# A nanobody against a DsrE family protein

A cysteine lies in the helical surface that this nanobody was modelled against, with threonine, leucine and methionine nearby and polar side chains on a second helical stretch. The target is a DsrE family protein from Gammaproteobacteria, possibly a single domain of it. All structures and effects described here are model predictions, untested by experiment.

Target sequence: MEHNGSQRVLILVASGPSTPARCAAPFHIATLLACMDAEVTLYLTGVGTQLARREVAASLRAVEGGEPLLHFIRNAKQAGSRLLMCRQSGVQLDP

Starting nanobody: DVQLVESGGGLVQPGGSLRLSCAASESSSEKYLRAWYRQGPGEQRELVAVIFSNGDAFYADSVKGRFTISRDNAKNMVYLLMSNLRPEDTAVYYCNRNKRGPWGQGTQVTVSS

A model of the two together, with the target as the first chain:
Amino acid sequence: MEHNGSQRVLILVASGPSTPARCAAPFHIATLLACMDAEVTLYLTGVGTQLARREVAASLRAVEGGEPLLHFIRNAKQAGSRLLMCRQSGVQLDP
Amino acid sequence: DVQLVESGGGLVQPGGSLRLSCAASESSSEKYLRAWYRQGPGEQRELVAVIFSNGDAFYADSVKGRFTISRDNAKNMVYLLMSNLRPEDTAVYYCNRNKRGPWGQGTQVTVSS
Repeated sequence: MEHNGSQRVLILVASGPSTPARCAAPFHIATLLACMDAEVTLYLTGVGTQLARREVAASLRAVEGGEPLLHFIRNAKQAGSRLLMCRQSGVQLDP
Repeated sequence: DVQLVESGGGLVQPGGSLRLSCAASESSSEKYLRAWYRQGPGEQRELVAVIFSNGDAFYADSVKGRFTISRDNAKNMVYLLMSNLRPEDTAVYYCNRNKRGPWGQGTQVTVSS
């Protein structure tokens, strides 16, 4: 008997590289929720789609001396979150 | 891609302590989050604690203040120090990177008089 009372959560990521302090939190929150059995989708839209670029994610840090954004993104994916992007931003859905 | 092996479980009296270990076969050159889960008799597997790549930790409310997760990246080890154990902590404890699996054998913790 499988218990599947998990919540479905959509997290909109609309902040981009010009506001570095705001960029890690969505991925960190997604990681915790996914670890707690939520079905989490991160939807990157607007300037937030720039966070999917590897060079941006690898160099952007929310706090001085902290981890680059790429580590938070990897944590979120590793925990099972889905990452999707807005088609209007010229990108395809990330599987 | 990474194999995780749990150990350190056993039988302990209420109020006692145990330290669980999670050994990883993969190099620590990439820092990953690690998590402890537990599954009690007739229950679903639940999150106990998470340790992130930067060392920050998150705990389920039921264990907050009693359990401590830590990591030693040089040894590819993650630990769960369990203190002030209660009968409801009786479960098979699993170490993983997420809830998807694959799951190892786990390590049994039994808290009983």

Numbering is sequential along each chain and follows no antibody scheme. Mutations are always in the binder, and each mutant was compared with the parent sequence, meaning the best design at that point.

## The CDR1 and CDR2 face

Relative to the parent sequence, L33E made the predicted interaction much weaker. In CDR1, L33 had rested against target N75, with its backbone hydrogen-bonded to target Q78. The mutant could not be placed reliably, perhaps because a carboxylate is costly to bury where a leucine fits.

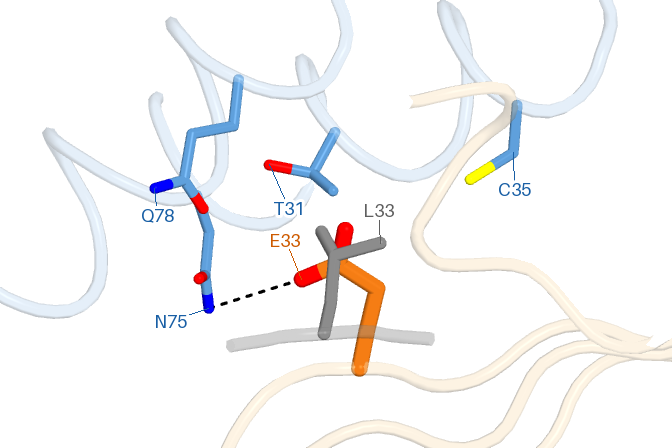
L33E near target T31, C35, N75 and Q78, with the old side chain gray, the new one orange and target residues blue. Each close-up shows one of several predicted models, with close polar atoms joined by dashes; the text goes by what most predictions agree on, which may be fewer bonds.

The F52I mutant was predicted to associate far less readily. The ring of F52, in CDR2, had lain across target H28, T31 and L32, whereas isoleucine yielded no dependable complex. A short, branched side chain probably could not cover that patch.

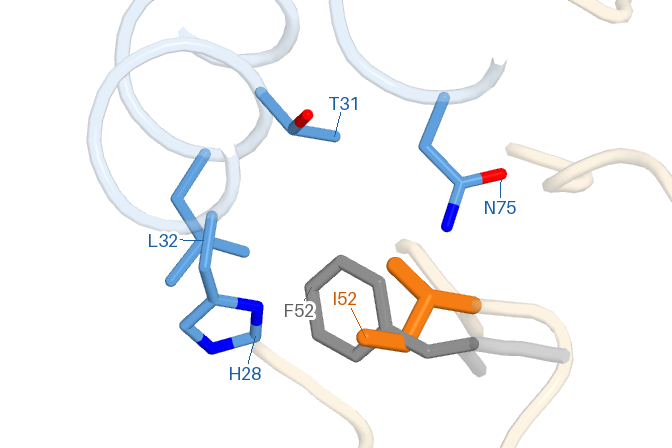
F52I near target H28, T31, L32 and N75.

V50I raised predicted binding. Both valine and isoleucine at this CDR2 position touched target C35, so the partner was unchanged, but the extra carbon may have filled the space beside the nonpolar cysteine more snugly. V50I entered the parent sequence.

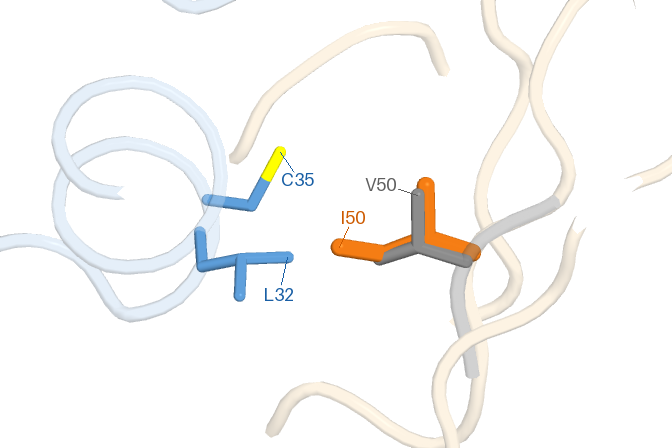
V50I near target L32 and C35.

After K31Q, computed binding was about the same. The backbone of K31, in CDR1, had hydrogen-bonded to target Q78, while glutamine made no persistent contact. That bond seemed dispensable here, and the parent sequence kept its lysine.

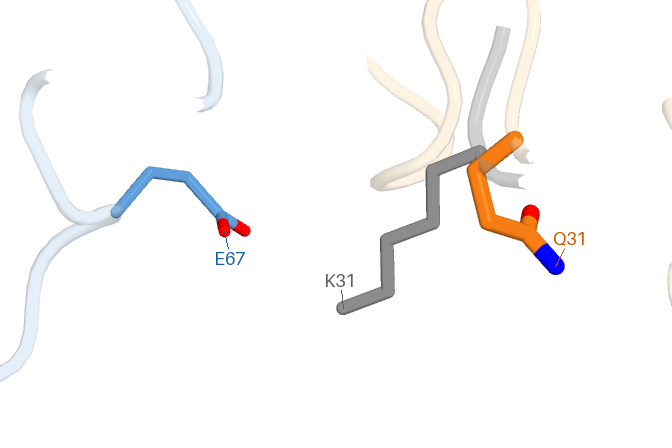
K31Q near target E67.

Introducing F52L gave much looser predicted binding. The ring's contacts with target H28 and T31 gave way to an uncertain binding mode. Leucine is hydrophobic, like isoleucine, which suggested that this position also needed a flat aromatic shape.

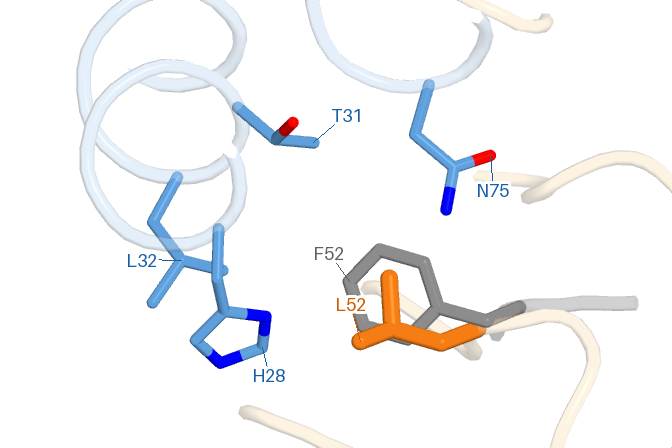
F52L near target H28, T31, L32 and N75.

Y32R+F52L hurt predicted binding badly. In CDR1, Y32 had leaned on target Q78, while F52 met target H28 and T31; without these rings, no credible complex emerged. F52L alone had already done as much, so the arginine's own effect remained unknown.

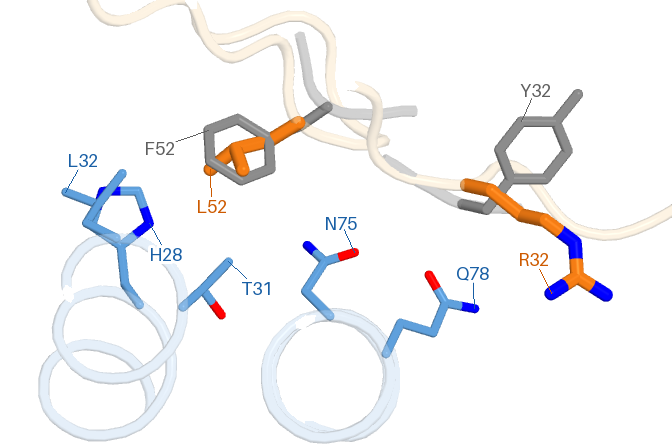
Y32R+F52L near target H28, T31, L32, N75 and Q78.

Compared with the parent sequence, L33N+S53T made the modelled interaction far weaker. L33 had engaged target N75 and Q78, and S53 in CDR2 had hydrogen-bonded to target H71. The mutant found no reliable placement. Either added polarity at 33 or an extra methyl at 53 could have been responsible.

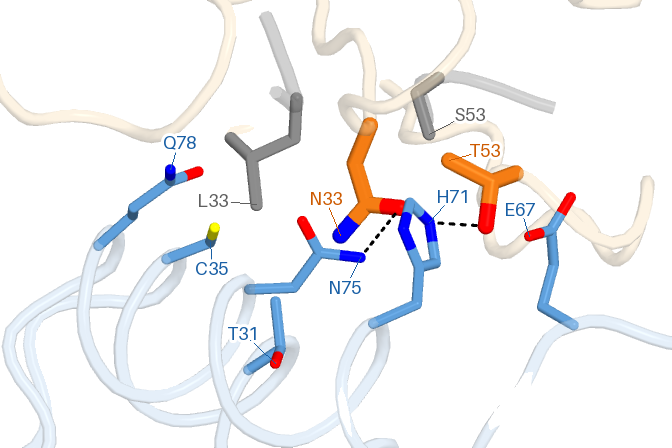
L33N+S53T near target T31, C35, E67, H71, N75 and Q78.

The F52W mutant was expected to associate more readily. Where phenylalanine had touched target H28 and T31 in this parent, tryptophan also reached L32 and N75. Binder Y32 gained packing and a hydrogen bond with target R74, and binder L33 met target T31. The broader ring apparently bridged the two helical stretches, and F52W was carried forward.

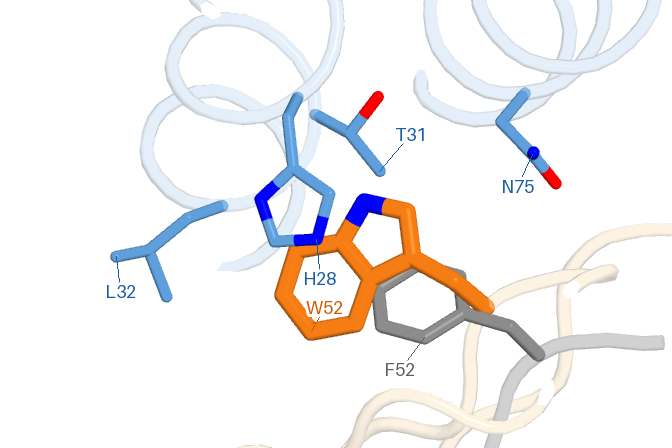
F52W near target H28, T31, L32 and N75.

L33I lowered computed binding. Leucine had nestled among target T31, N75, Q78 and A79, with backbone hydrogen bonds to N75 and Q78; isoleucine retained only the packing with T31 and N75. Binder K31 gained a backbone bond to target N75, but binder Y32 and S53 lost their bonds to target R74 and N75, respectively. Branching nearer the backbone probably fitted this spot less well.

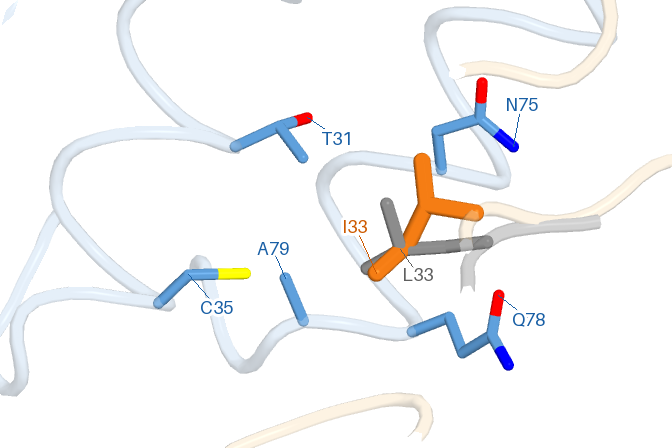
L33I near target T31, C35, N75, Q78 and A79.

## CDR3 and the edge of CDR1

With K99V+R100K, predicted binding improved. In CDR3, valine stayed against target D37, as K99 had, and the salt bridge seen in the starting design was already absent from this parent. R100 had grazed target A38 and G80, whereas lysine made no lasting contact. Binder Y32 lost its hold on target R74, and binder N98 its bond to the target Q78 backbone. These contacts did not explain the gain, and neither mutation could be credited alone. Both joined the parent sequence.

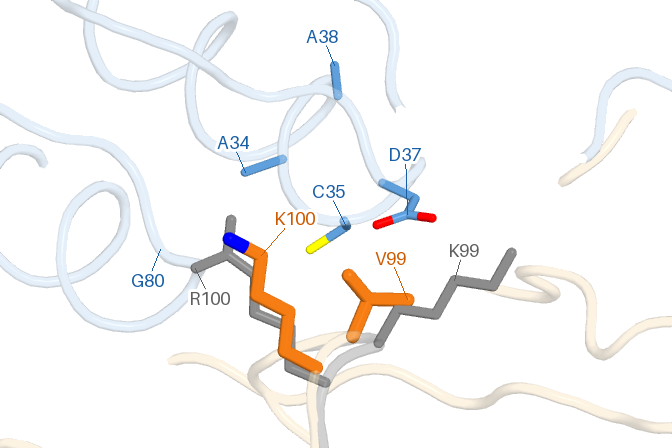
K99V+R100K near target A34, C35, D37, A38 and G80.

Introducing K31Q into this parent gave looser predicted binding. Lysine had only brushed target Q78, and glutamine held no steady contact. Binder Y32 regained target R74, while binder S53 and N54 formed hydrogen bonds to target E67. The contacts offered no clear cause, but a mutation that had been neutral earlier was evidently sensitive to its background.

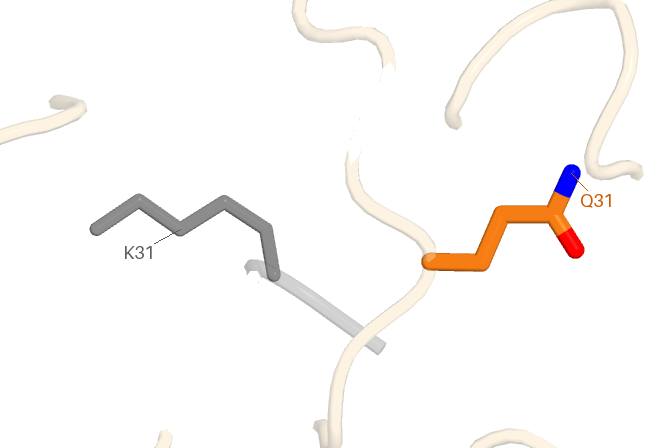
K31Q with the old binder laid onto the new pose and no target residue close enough to draw.

## Around the CDR2 turn and CDR3 position 98

S53H severely hurt modelled binding. Serine had hydrogen-bonded to target N75 through both backbone and side chain, while histidine made no stable contact. Binder N98 recovered its bond to target Q78, but binder L33 lost target T31 and A79, and binder I50 lost target L32. The bulky ring may have pushed the surfaces apart.

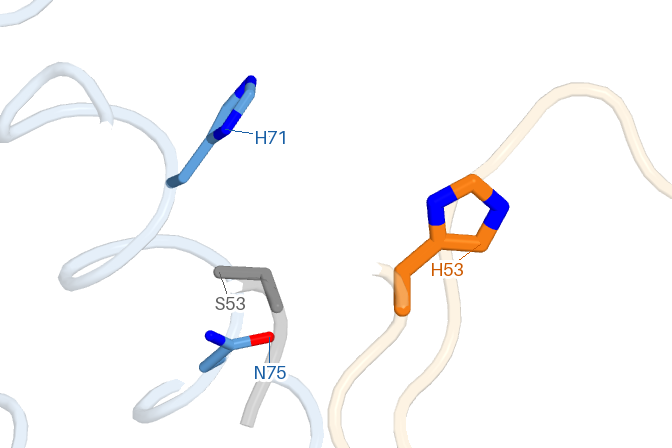
S53H near target H71 and N75.

Against the parent sequence, N98G made the predicted interaction much weaker. Asparagine had only skimmed target Q78, A79 and G80, and glycine similarly skimmed C35, Q78 and A79. Despite new contacts elsewhere, binder L33 lost target A79 and shifted its backbone bond from target Q78 to N75, while binder W52 lost target N75. Glycine's flexibility may have unsettled CDR3 and its neighbours.

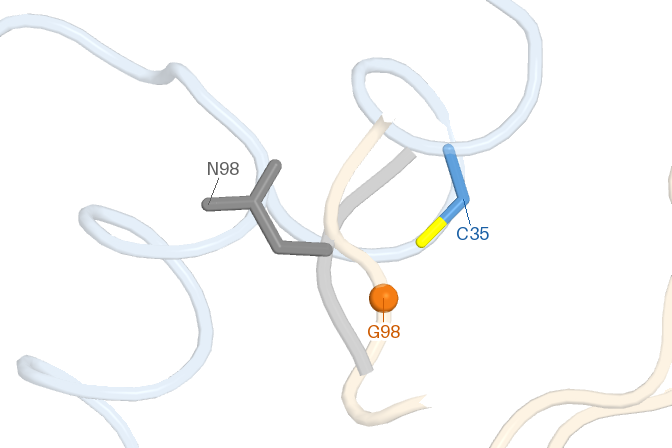
N98G near target C35, with the old binder laid onto the new pose.

The N54M mutant was predicted to associate far less readily. In CDR2, asparagine had touched target E67 and F72, but methionine kept only E67. Binder L33 slipped as it had with N98G, and binder W52 lost target T31, although binder N98 regained its bond to target Q78. A long nonpolar side chain seemed poorly suited to this turn.

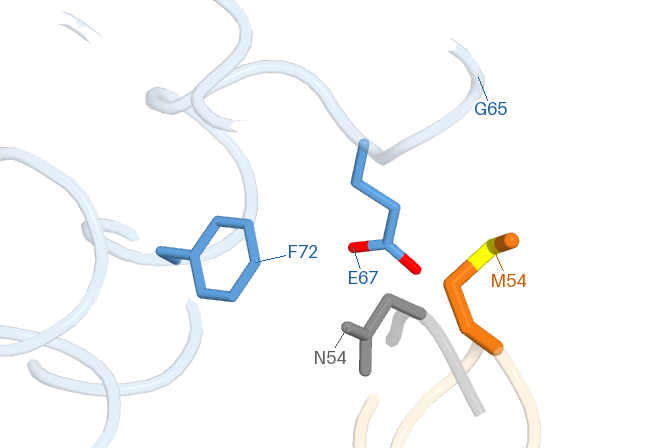
N54M near target G65, E67 and F72.

N54T lowered predicted binding. Threonine preserved the contacts with target E67 and F72, but the hydrogen bond to target H28 passed from binder D56 to binder W52. Asparagine may have supported the local loop shape better than either replacement.

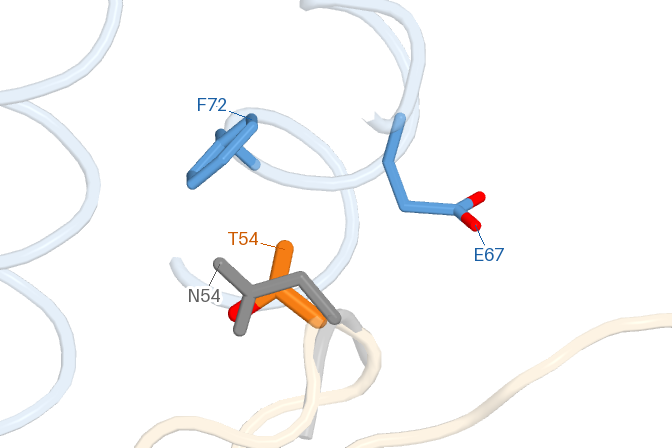
N54T near target E67 and F72.

After D56L, computed binding was sharply reduced. This CDR2 aspartate had hydrogen-bonded to target H28, which a leucine side chain cannot do, and the mutant had no trustworthy bound position. Together with N54T, this suggested that the bond helped anchor CDR2.

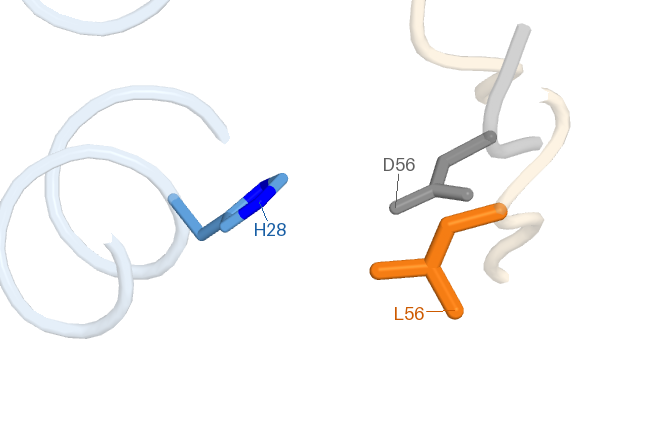
D56L near target H28.

## The final interface and what the target favors

The best design was V50I+F52W+K99V+R100K. It had a confidently modelled interface and was predicted to bind far better than the starting nanobody.

Final sequence: DVQLVESGGGLVQPGGSLRLSCAASESSSEKYLRAWYRQGPGEQRELVAIIWSNGDAFYADSVKGRFTISRDNAKNMVYLLMSNLRPEDTAVYYCNRNVKGPWGQGTQVTVSS

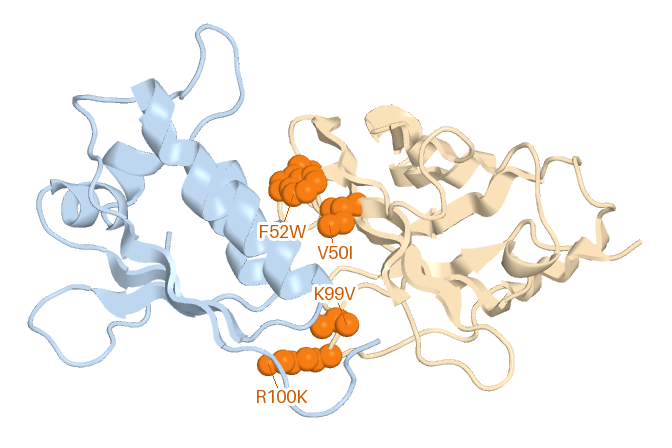
The final complex, with the target pale blue, the binder pale orange and side chains that differ from the start as orange spheres.

The predictions favored a nonpolar core: a broad aromatic at binder 52, best tryptophan, across target H28, T31, L32 and N75; leucine at 33 against target T31, N75 and A79, with its backbone bonded to Q78; and isoleucine at 50 over target L32 and C35. Binder Y37 bonded to the target C35 backbone, L47 touched that cysteine and F58 covered target L32, though none of these binder positions was varied.

Beside the core, the models preferred compact polar residues: binder S53 for target N75, N54 beside target E67 and F72, and D56 for target H28. In CDR3 they favored keeping N98, and valine at 99, paired with lysine at 100, served against target D37 without a salt bridge. They argued against aliphatic residues at 52, acidic or beta-branched residues at 33, bulk at 53, methionine or threonine at 54, leucine at 56, glycine at 98 and, in the final background, glutamine at 31.